# Nanobody substitutions against a bacterial cytotoxin

Target, a bacterial cytotoxin: MRMARTKLFKKDYKELPKTVQGKFKKKIVLFIGDIKHPSLRVKKMKGNTGVWEASVDMFYRFTFEIHPDHYILRRIGPHDRVLRNP

Starting nanobody, numbered sequentially: QVQLQESGGGLVQAGGSLRLSCAASGTIFIFDFMGWYRQAPGKEREFVATIEADGSPLYADSVKGRFTISRDNAKNTVYLQMNSLKPEDTAVYYCAVFRWGSVNSNLEYHYWGQGTQVTVSS

Predicted structure:
Amino acid sequence: MRMARTKLFKKDYKELPKTVQGKFKKKIVLFIGDIKHPSLRVKKMKGNTGVWEASVDMFYRFTFEIHPDHYILRRIGPHDRVLRNP
Amino acid sequence: QVQLQESGGGLVQAGGSLRLSCAASGTIFIFDFMGWYRQAPGKEREFVATIEADGSPLYADSVKGRFTISRDNAKNTVYLQMNSLKPEDTAVYYCAVFRWGSVNSNLEYHYWGQGTQVTVSS
Repeated sequence: MRMARTKLFKKDYKELPKTVQGKFKKKIVLFIGDIKHPSLRVKKMKGNTGVWEASVDMFYRFTFEIHPDHYILRRIGPHDRVLRNP
Repeated sequence: QVQLQESGGGLVQAGGSLRLSCAASGTIFIFDFMGWYRQAPGKEREFVATIEADGSPLYADSVKGRFTISRDNAKNTVYLQMNSLKPEDTAVYYCAVFRWGSVNSNLEYHYWGQGTQVTVSS
């Protein structure tokens, strides 16, 4: 399965604290290995948006789309901001 | 077509060492991450270690201090030095490589090796 990042994801990521960037690096290697890993807490977002969320930590999340042959990482940031703008 | 060739697995007594290697062929690109995952019988595959193109490593807590990951970008090869091995380290070890792309890029790559068995006897 291939992966891409949106322009907004890249901007969101640069704005994160460096400690959160480090935590995301740990989560993305888990994601690459097994999207069902329990610590990712992957779930489909409410509604029929086709957007999924996963955890960076208790306060930070990232969102993504699932396509037949790739994932697209959409947003990363504080929980409330990501839910408001997925 | 990218192919991964793993080597270095085997049987070793507890406290021993092994060095795994994984060479990527069929591409001239440098991967953003190269790394190792493992799967024990009846368990889910778990992260072991990765190393970024700039040499920055990341380890699972369970192997930190015992395993050392490195890579040779010229050979497109990743290595895992495993020291102080424990029976709990027994698993099939998989090499994986990853390269980011853009939304419209078809240059995104995520490949797995076939695995190499590591068995640590007590």

All structures and effects were computed, and none was confirmed by experiment.

## Design 1: F98I

F98I in the nanobody's CDR3 was predicted to diminish binding. F98 had rested against target M3 and I32, whereas the isoleucine variant could not be placed reliably on the target. The starting sequence remained the best design so far.

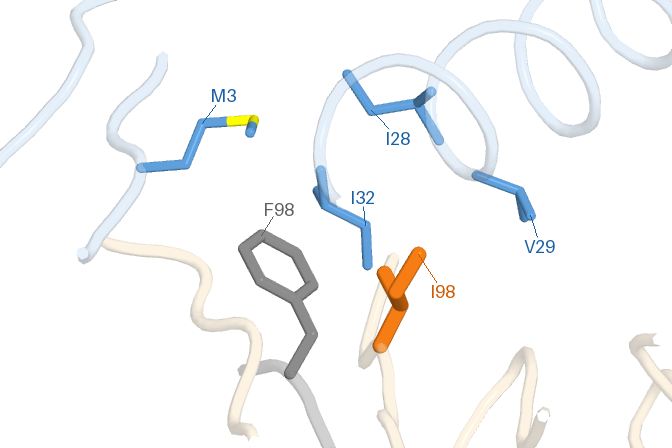
F98I near target M3, I28, V29 and I32, with the old side chain gray, the new one orange and target residues blue. The close-ups each come from a single predicted structure, whose polar contacts are dashed; only those that persist from model to model count as bonds in the text.

## Design 2: L107W, E108D, H110Y

Together, the CDR3 substitutions L107W, E108D and H110Y were predicted to boost binding greatly. Unlike the leucine, W107 engaged the target, covering R2, M3, A4 and H70. E108 had lain against target R2; D108 instead formed a backbone hydrogen bond with target M3 and a salt bridge with R5. Y110 kept the histidine's contacts with target M1 and I32, added R2 and paired its backbone with M1.

The pose shifted, bringing binder F33 onto helix residues I28, V29 and I32 and separating binder E52 from target K25. Closer pairing with the target's N-terminal strand probably helped, although no substitution could be credited individually. All three were carried forward.

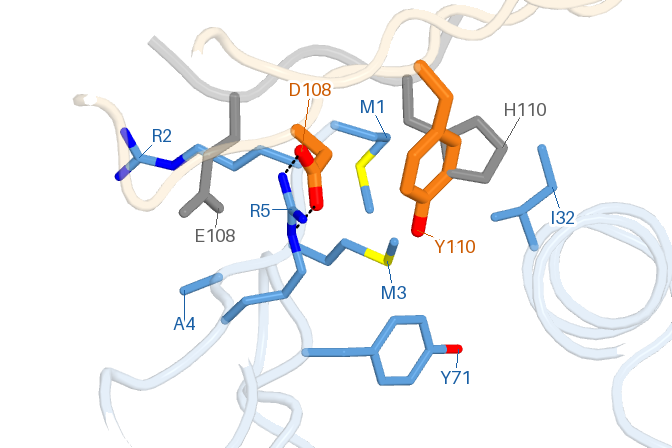
H110Y and E108D beside target M1 to R5, I32 and Y71.

## Design 3: W100R, V103A, N106D

Predicted binding was essentially unchanged by W100R, V103A and N106D in CDR3, and they were not kept. R100 gave up the tryptophan's contacts with target M3, R5 and I28 and placed a positive charge near R5. D106 kept its backbone bond to R5 and gained a salt bridge with target K10, possibly compensating. Position 103 only grazed K10 either way.

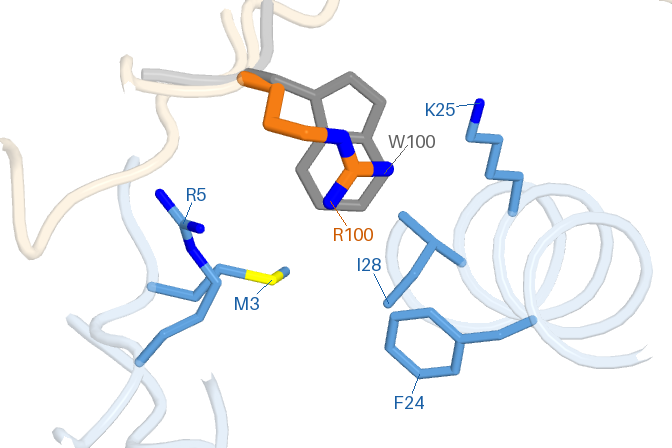
W100R near target M3, R5, F24, K25 and I28.

## Design 4: F33Y, F98Y, G101T

Combining F33Y in CDR1 with F98Y and G101T in CDR3 was predicted to diminish binding. Both phenylalanines had touched target I28 and I32, and neither tyrosine did, suggesting that hydroxyl groups suited this nonpolar patch poorly. Position 101 stayed marginal to the interface.

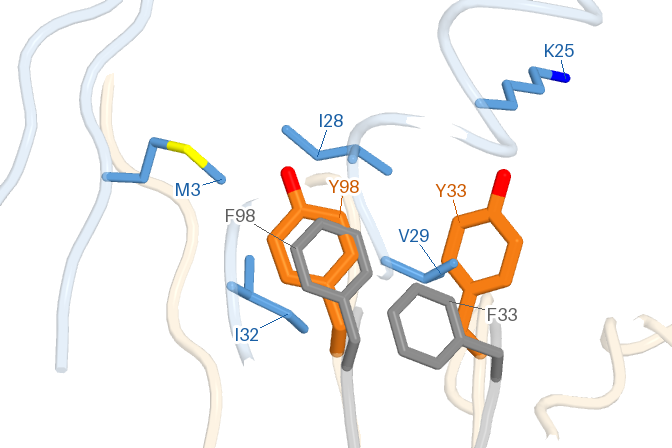
F33Y and F98Y with target M3, K25, I28, V29 and I32.

## Design 5: P57T

P57T in CDR2 had no appreciable effect on predicted binding and was not retained. Neither residue made lasting contact with the target.

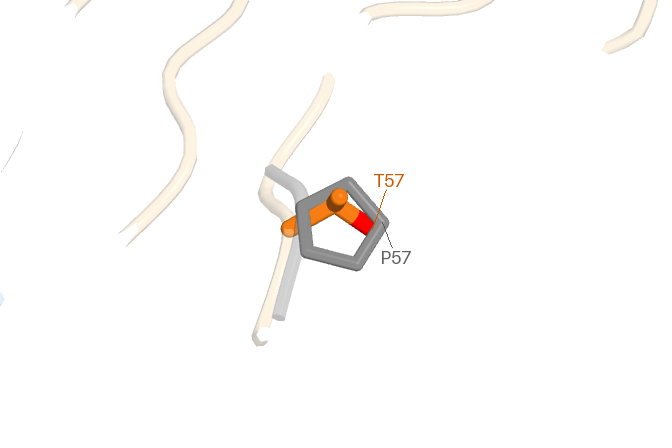
P57T, with no target residue close enough to be drawn.

## Design 6: A53K, L58M, V103A

A53K and L58M in CDR2, with V103A in CDR3, were predicted to boost binding, yielding the best design so far. M58 reached target K26 and V29, where the leucine had lacked stable contact. Its flexible side chain may have fitted the helix better, but was not tested alone. Position 53 stayed off the target, and 103 still only brushed target K10.

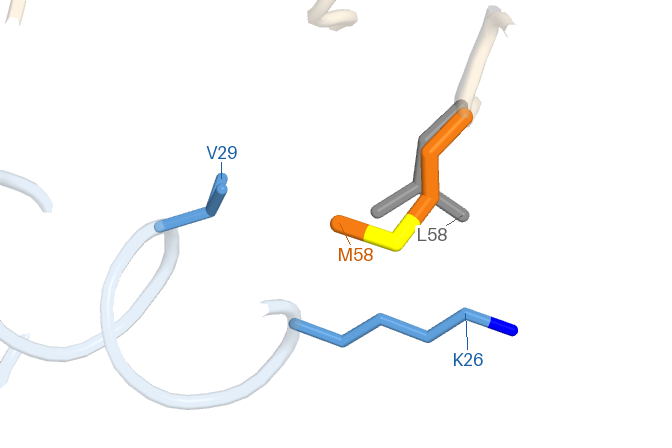
L58M beside target K26 and V29.

## Design 7: F33I

The CDR1 substitution F33I was predicted to diminish binding. F33 had spanned target I28, V29 and I32, but isoleucine reached only V29, and binder F98 also lost target I28. A smaller hydrophobic side chain apparently could not fill this space.

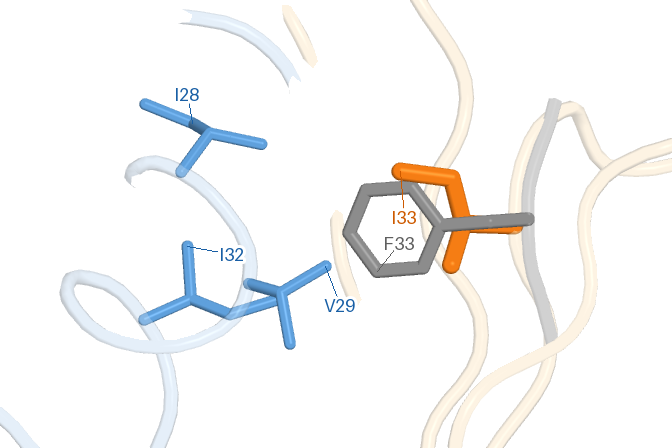
F33I against target I28, V29 and I32.

## Design 8: F98E

With F98E in CDR3, binding was predicted to diminish sharply. F98 had contacted target M3, I28 and I32, and the variant had no dependable bound arrangement. Burying a carboxylate among these nonpolar residues would probably be costly.

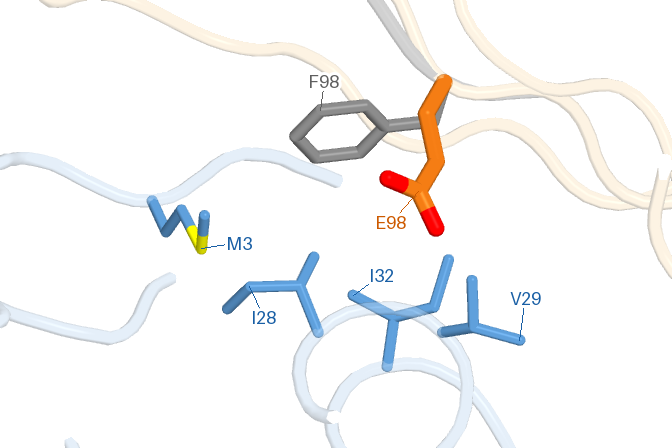
F98E laid onto the earlier design's pose, with target M3, I28, V29 and I32.

## Design 9: E52F

E52F in CDR2 was predicted to boost binding and was carried forward. The glutamate no longer had a consistent partner, whereas F52 lay against target K26 and V29, and binder M58 gained target L30. The ring likely extended nonpolar coverage of the helix, outweighing binder F47's lost contacts with target D34.

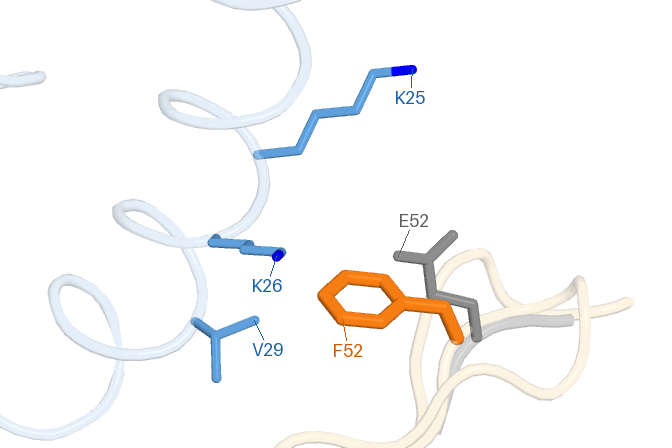
E52F beside target K25, K26 and V29.

## Design 10: Y110R

Y110R in CDR3 was predicted to diminish binding. Arginine still touched target M1 and I32 but lost R2 and the backbone-to-backbone bond with M1, while binder Y109 also lost R2. A positive charge probably suited this basic strand less than a neutral ring.

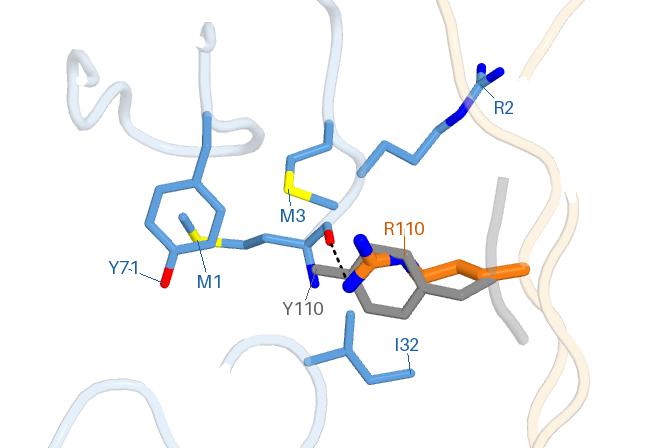
Y110R with target M1, R2, M3, I32 and Y71.

## Design 11: F33L, Y109E, Y110K

Binding was predicted to diminish greatly with F33L in CDR1 plus Y109E and Y110K in CDR3. L33 merely skimmed the helix, E109 lost target R2 despite their opposite charges, and K110 held target I32 but not M1 or R2. Removing these rings seemed to loosen contact with both helix and strand.

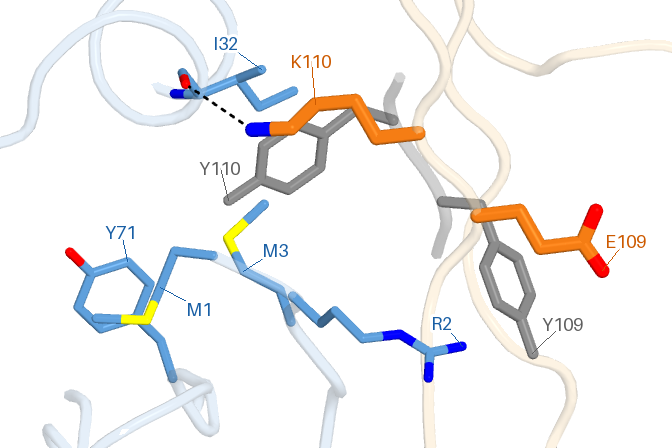
Y110K and Y109E near target M1, R2, M3, I32 and Y71.

## Design 12: F52W, F98Y, D108G

F52W in CDR2, with F98Y and D108G in CDR3, was predicted to diminish binding substantially. W52 traded target K26 and V29 for K25, and Y98 lost target M3 and I28. G108 preserved the backbone bond to M3 but had no side chain to meet target R5. Any of these losses could have contributed.

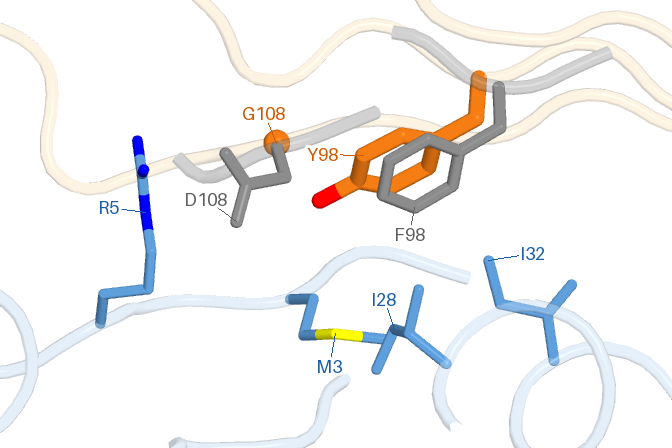
D108G and F98Y with target M3, R5, I28 and I32.

## Design 13: D108Q

D108Q in CDR3 left predicted binding about level, and the aspartate was kept. Glutamine maintained the backbone pairing with target M3 and replaced the salt bridge to target R5 with a hydrogen bond. A negative charge therefore appeared dispensable here.

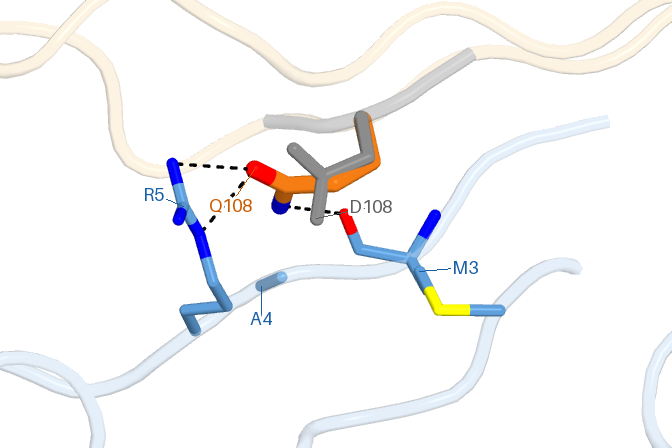
D108Q beside target M3, A4 and R5.

## Design 14: M58V, Y109W, Y110E

Together, M58V in CDR2 and Y109W and Y110E in CDR3 were predicted to diminish binding markedly. The shorter V58 kept target K26 but lost V29 and L30. W109 lost target R2, and E110 scarcely reached target M1 and I32, giving up the backbone pairing. Charge complementarity with the strand apparently could not substitute for fit.

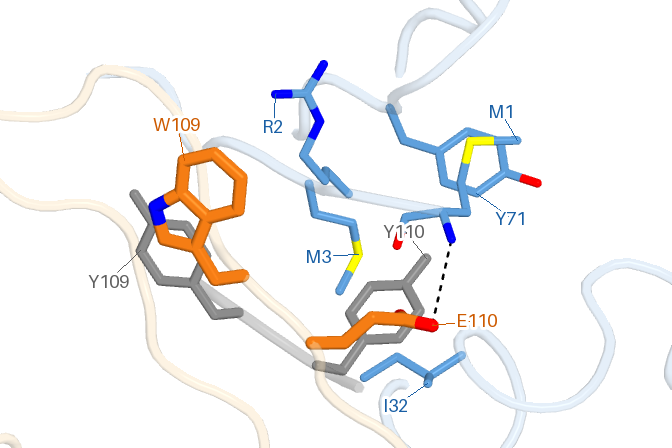
Y110E and Y109W near target M1, R2, M3, I32 and Y71.

## Design 15: F98D, N106L, D108Y

The CDR3 substitutions F98D, N106L and D108Y were predicted to diminish binding. D98 disengaged from the nonpolar patch, L106 lost the hydrogen bond to target K10, and Y108 lost the salt bridge to target R5. The backbone bonds at 106 and 108 survived, and Y108 reached target M3 and I28, perhaps partly replacing F98.

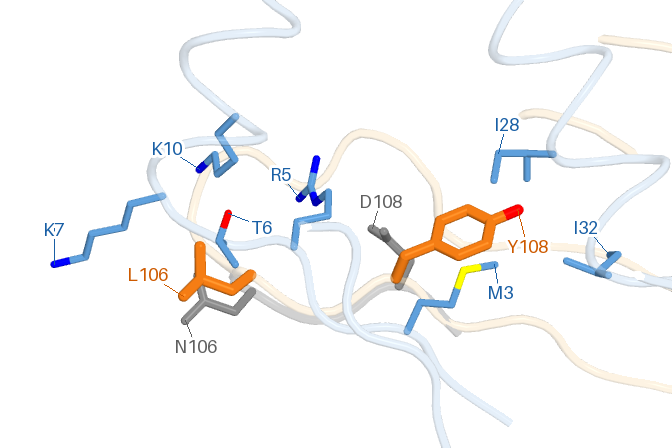
D108Y and N106L with target M3, R5, K10, I28 and I32.

## Design 16: I28T, M58L, N106D

Little change in binding was predicted for I28T in CDR1, M58L in CDR2 and N106D in CDR3, so none was adopted. Binder position 28 stayed off the target, L58 lost target V29 and L30, and D106 lost its bonds to target R5 and K10. The contacts did not explain why these losses were tolerated.

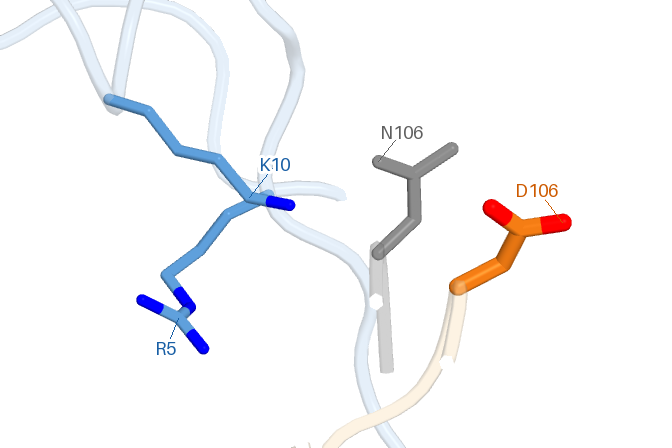
N106D near target R5 and K10.

## Design 17: S105F, D108N, Y109R

S105F, D108N and Y109R in CDR3 were predicted to diminish binding. The backbone bond at 105 moved from target K10 to R5, and N108 hydrogen-bonded to R5 much as glutamine had. R109 still touched target R2, but now charge against like charge, a plausible though unisolated cause.

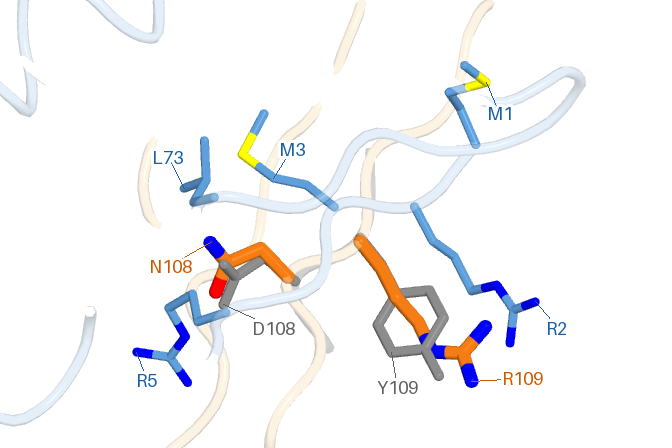
D108N and Y109R with target M1, R2, M3, R5 and L73.

## Design 18: A103R

A103R in CDR3 made no real difference to predicted binding and was not kept. Both residues made only glancing contact with target K10, consistent with a peripheral position.

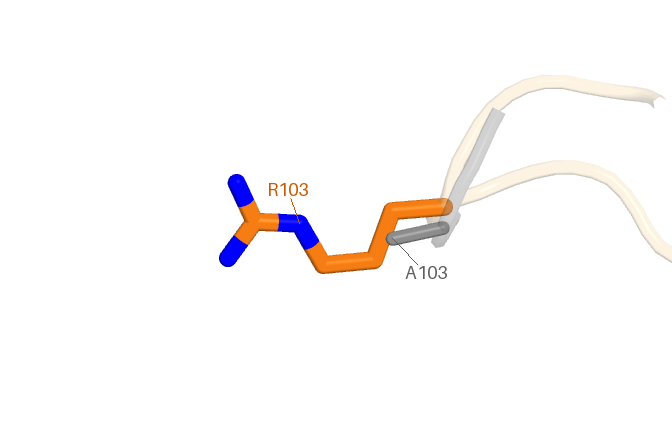
A103R, with no target residue near enough to be drawn.

## Best design and target preferences

Design 9 was the best overall, carrying E52F, A53K, L58M, V103A, L107W, E108D and H110Y. Its interface was modelled with confidence, and it was predicted to bind far better than the starting nanobody.

Final sequence: QVQLQESGGGLVQAGGSLRLSCAASGTIFIFDFMGWYRQAPGKEREFVATIFKDGSPMYADSVKGRFTISRDNAKNTVYLQMNSLKPEDTAVYYCAVFRWGSANSNWDYYYWGQGTQVTVSS

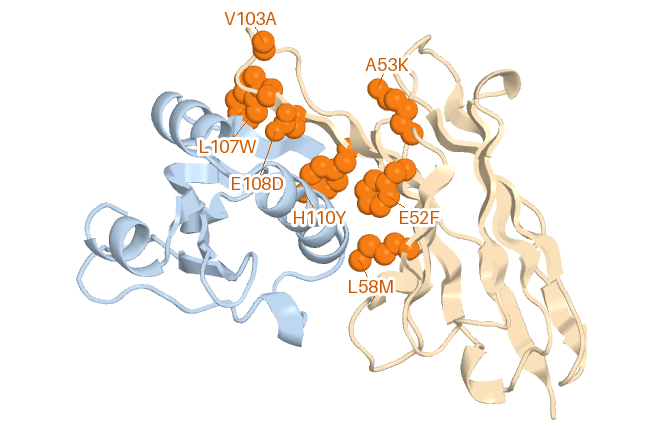
The final complex, with the target pale blue, the binder pale orange and side chains that differ from the start as orange spheres.

The predictions favored nonpolar coverage of the target helix and adjacent M3. Phenylalanines at binder positions 33 and 98 covered target I28 and I32, while F52 and M58 met target K26 and V29, supported by framework residues Y37 and F47.

They also favored CDR3 running along target M1 to R5, with backbone bonds from binder positions 106, 108 and 110, tryptophan at 107 and tyrosines at 109 and 110. Aspartate or glutamine at 108 served target R5 similarly well, and positions 57 and 103 tolerated the changes tried.

The predictions argued against smaller side chains at 33 or 98, charge at 98 or 110 and, less certainly because they were only tested in combinations, tyrosine at 33 or 98 and arginine at 109 facing target R2.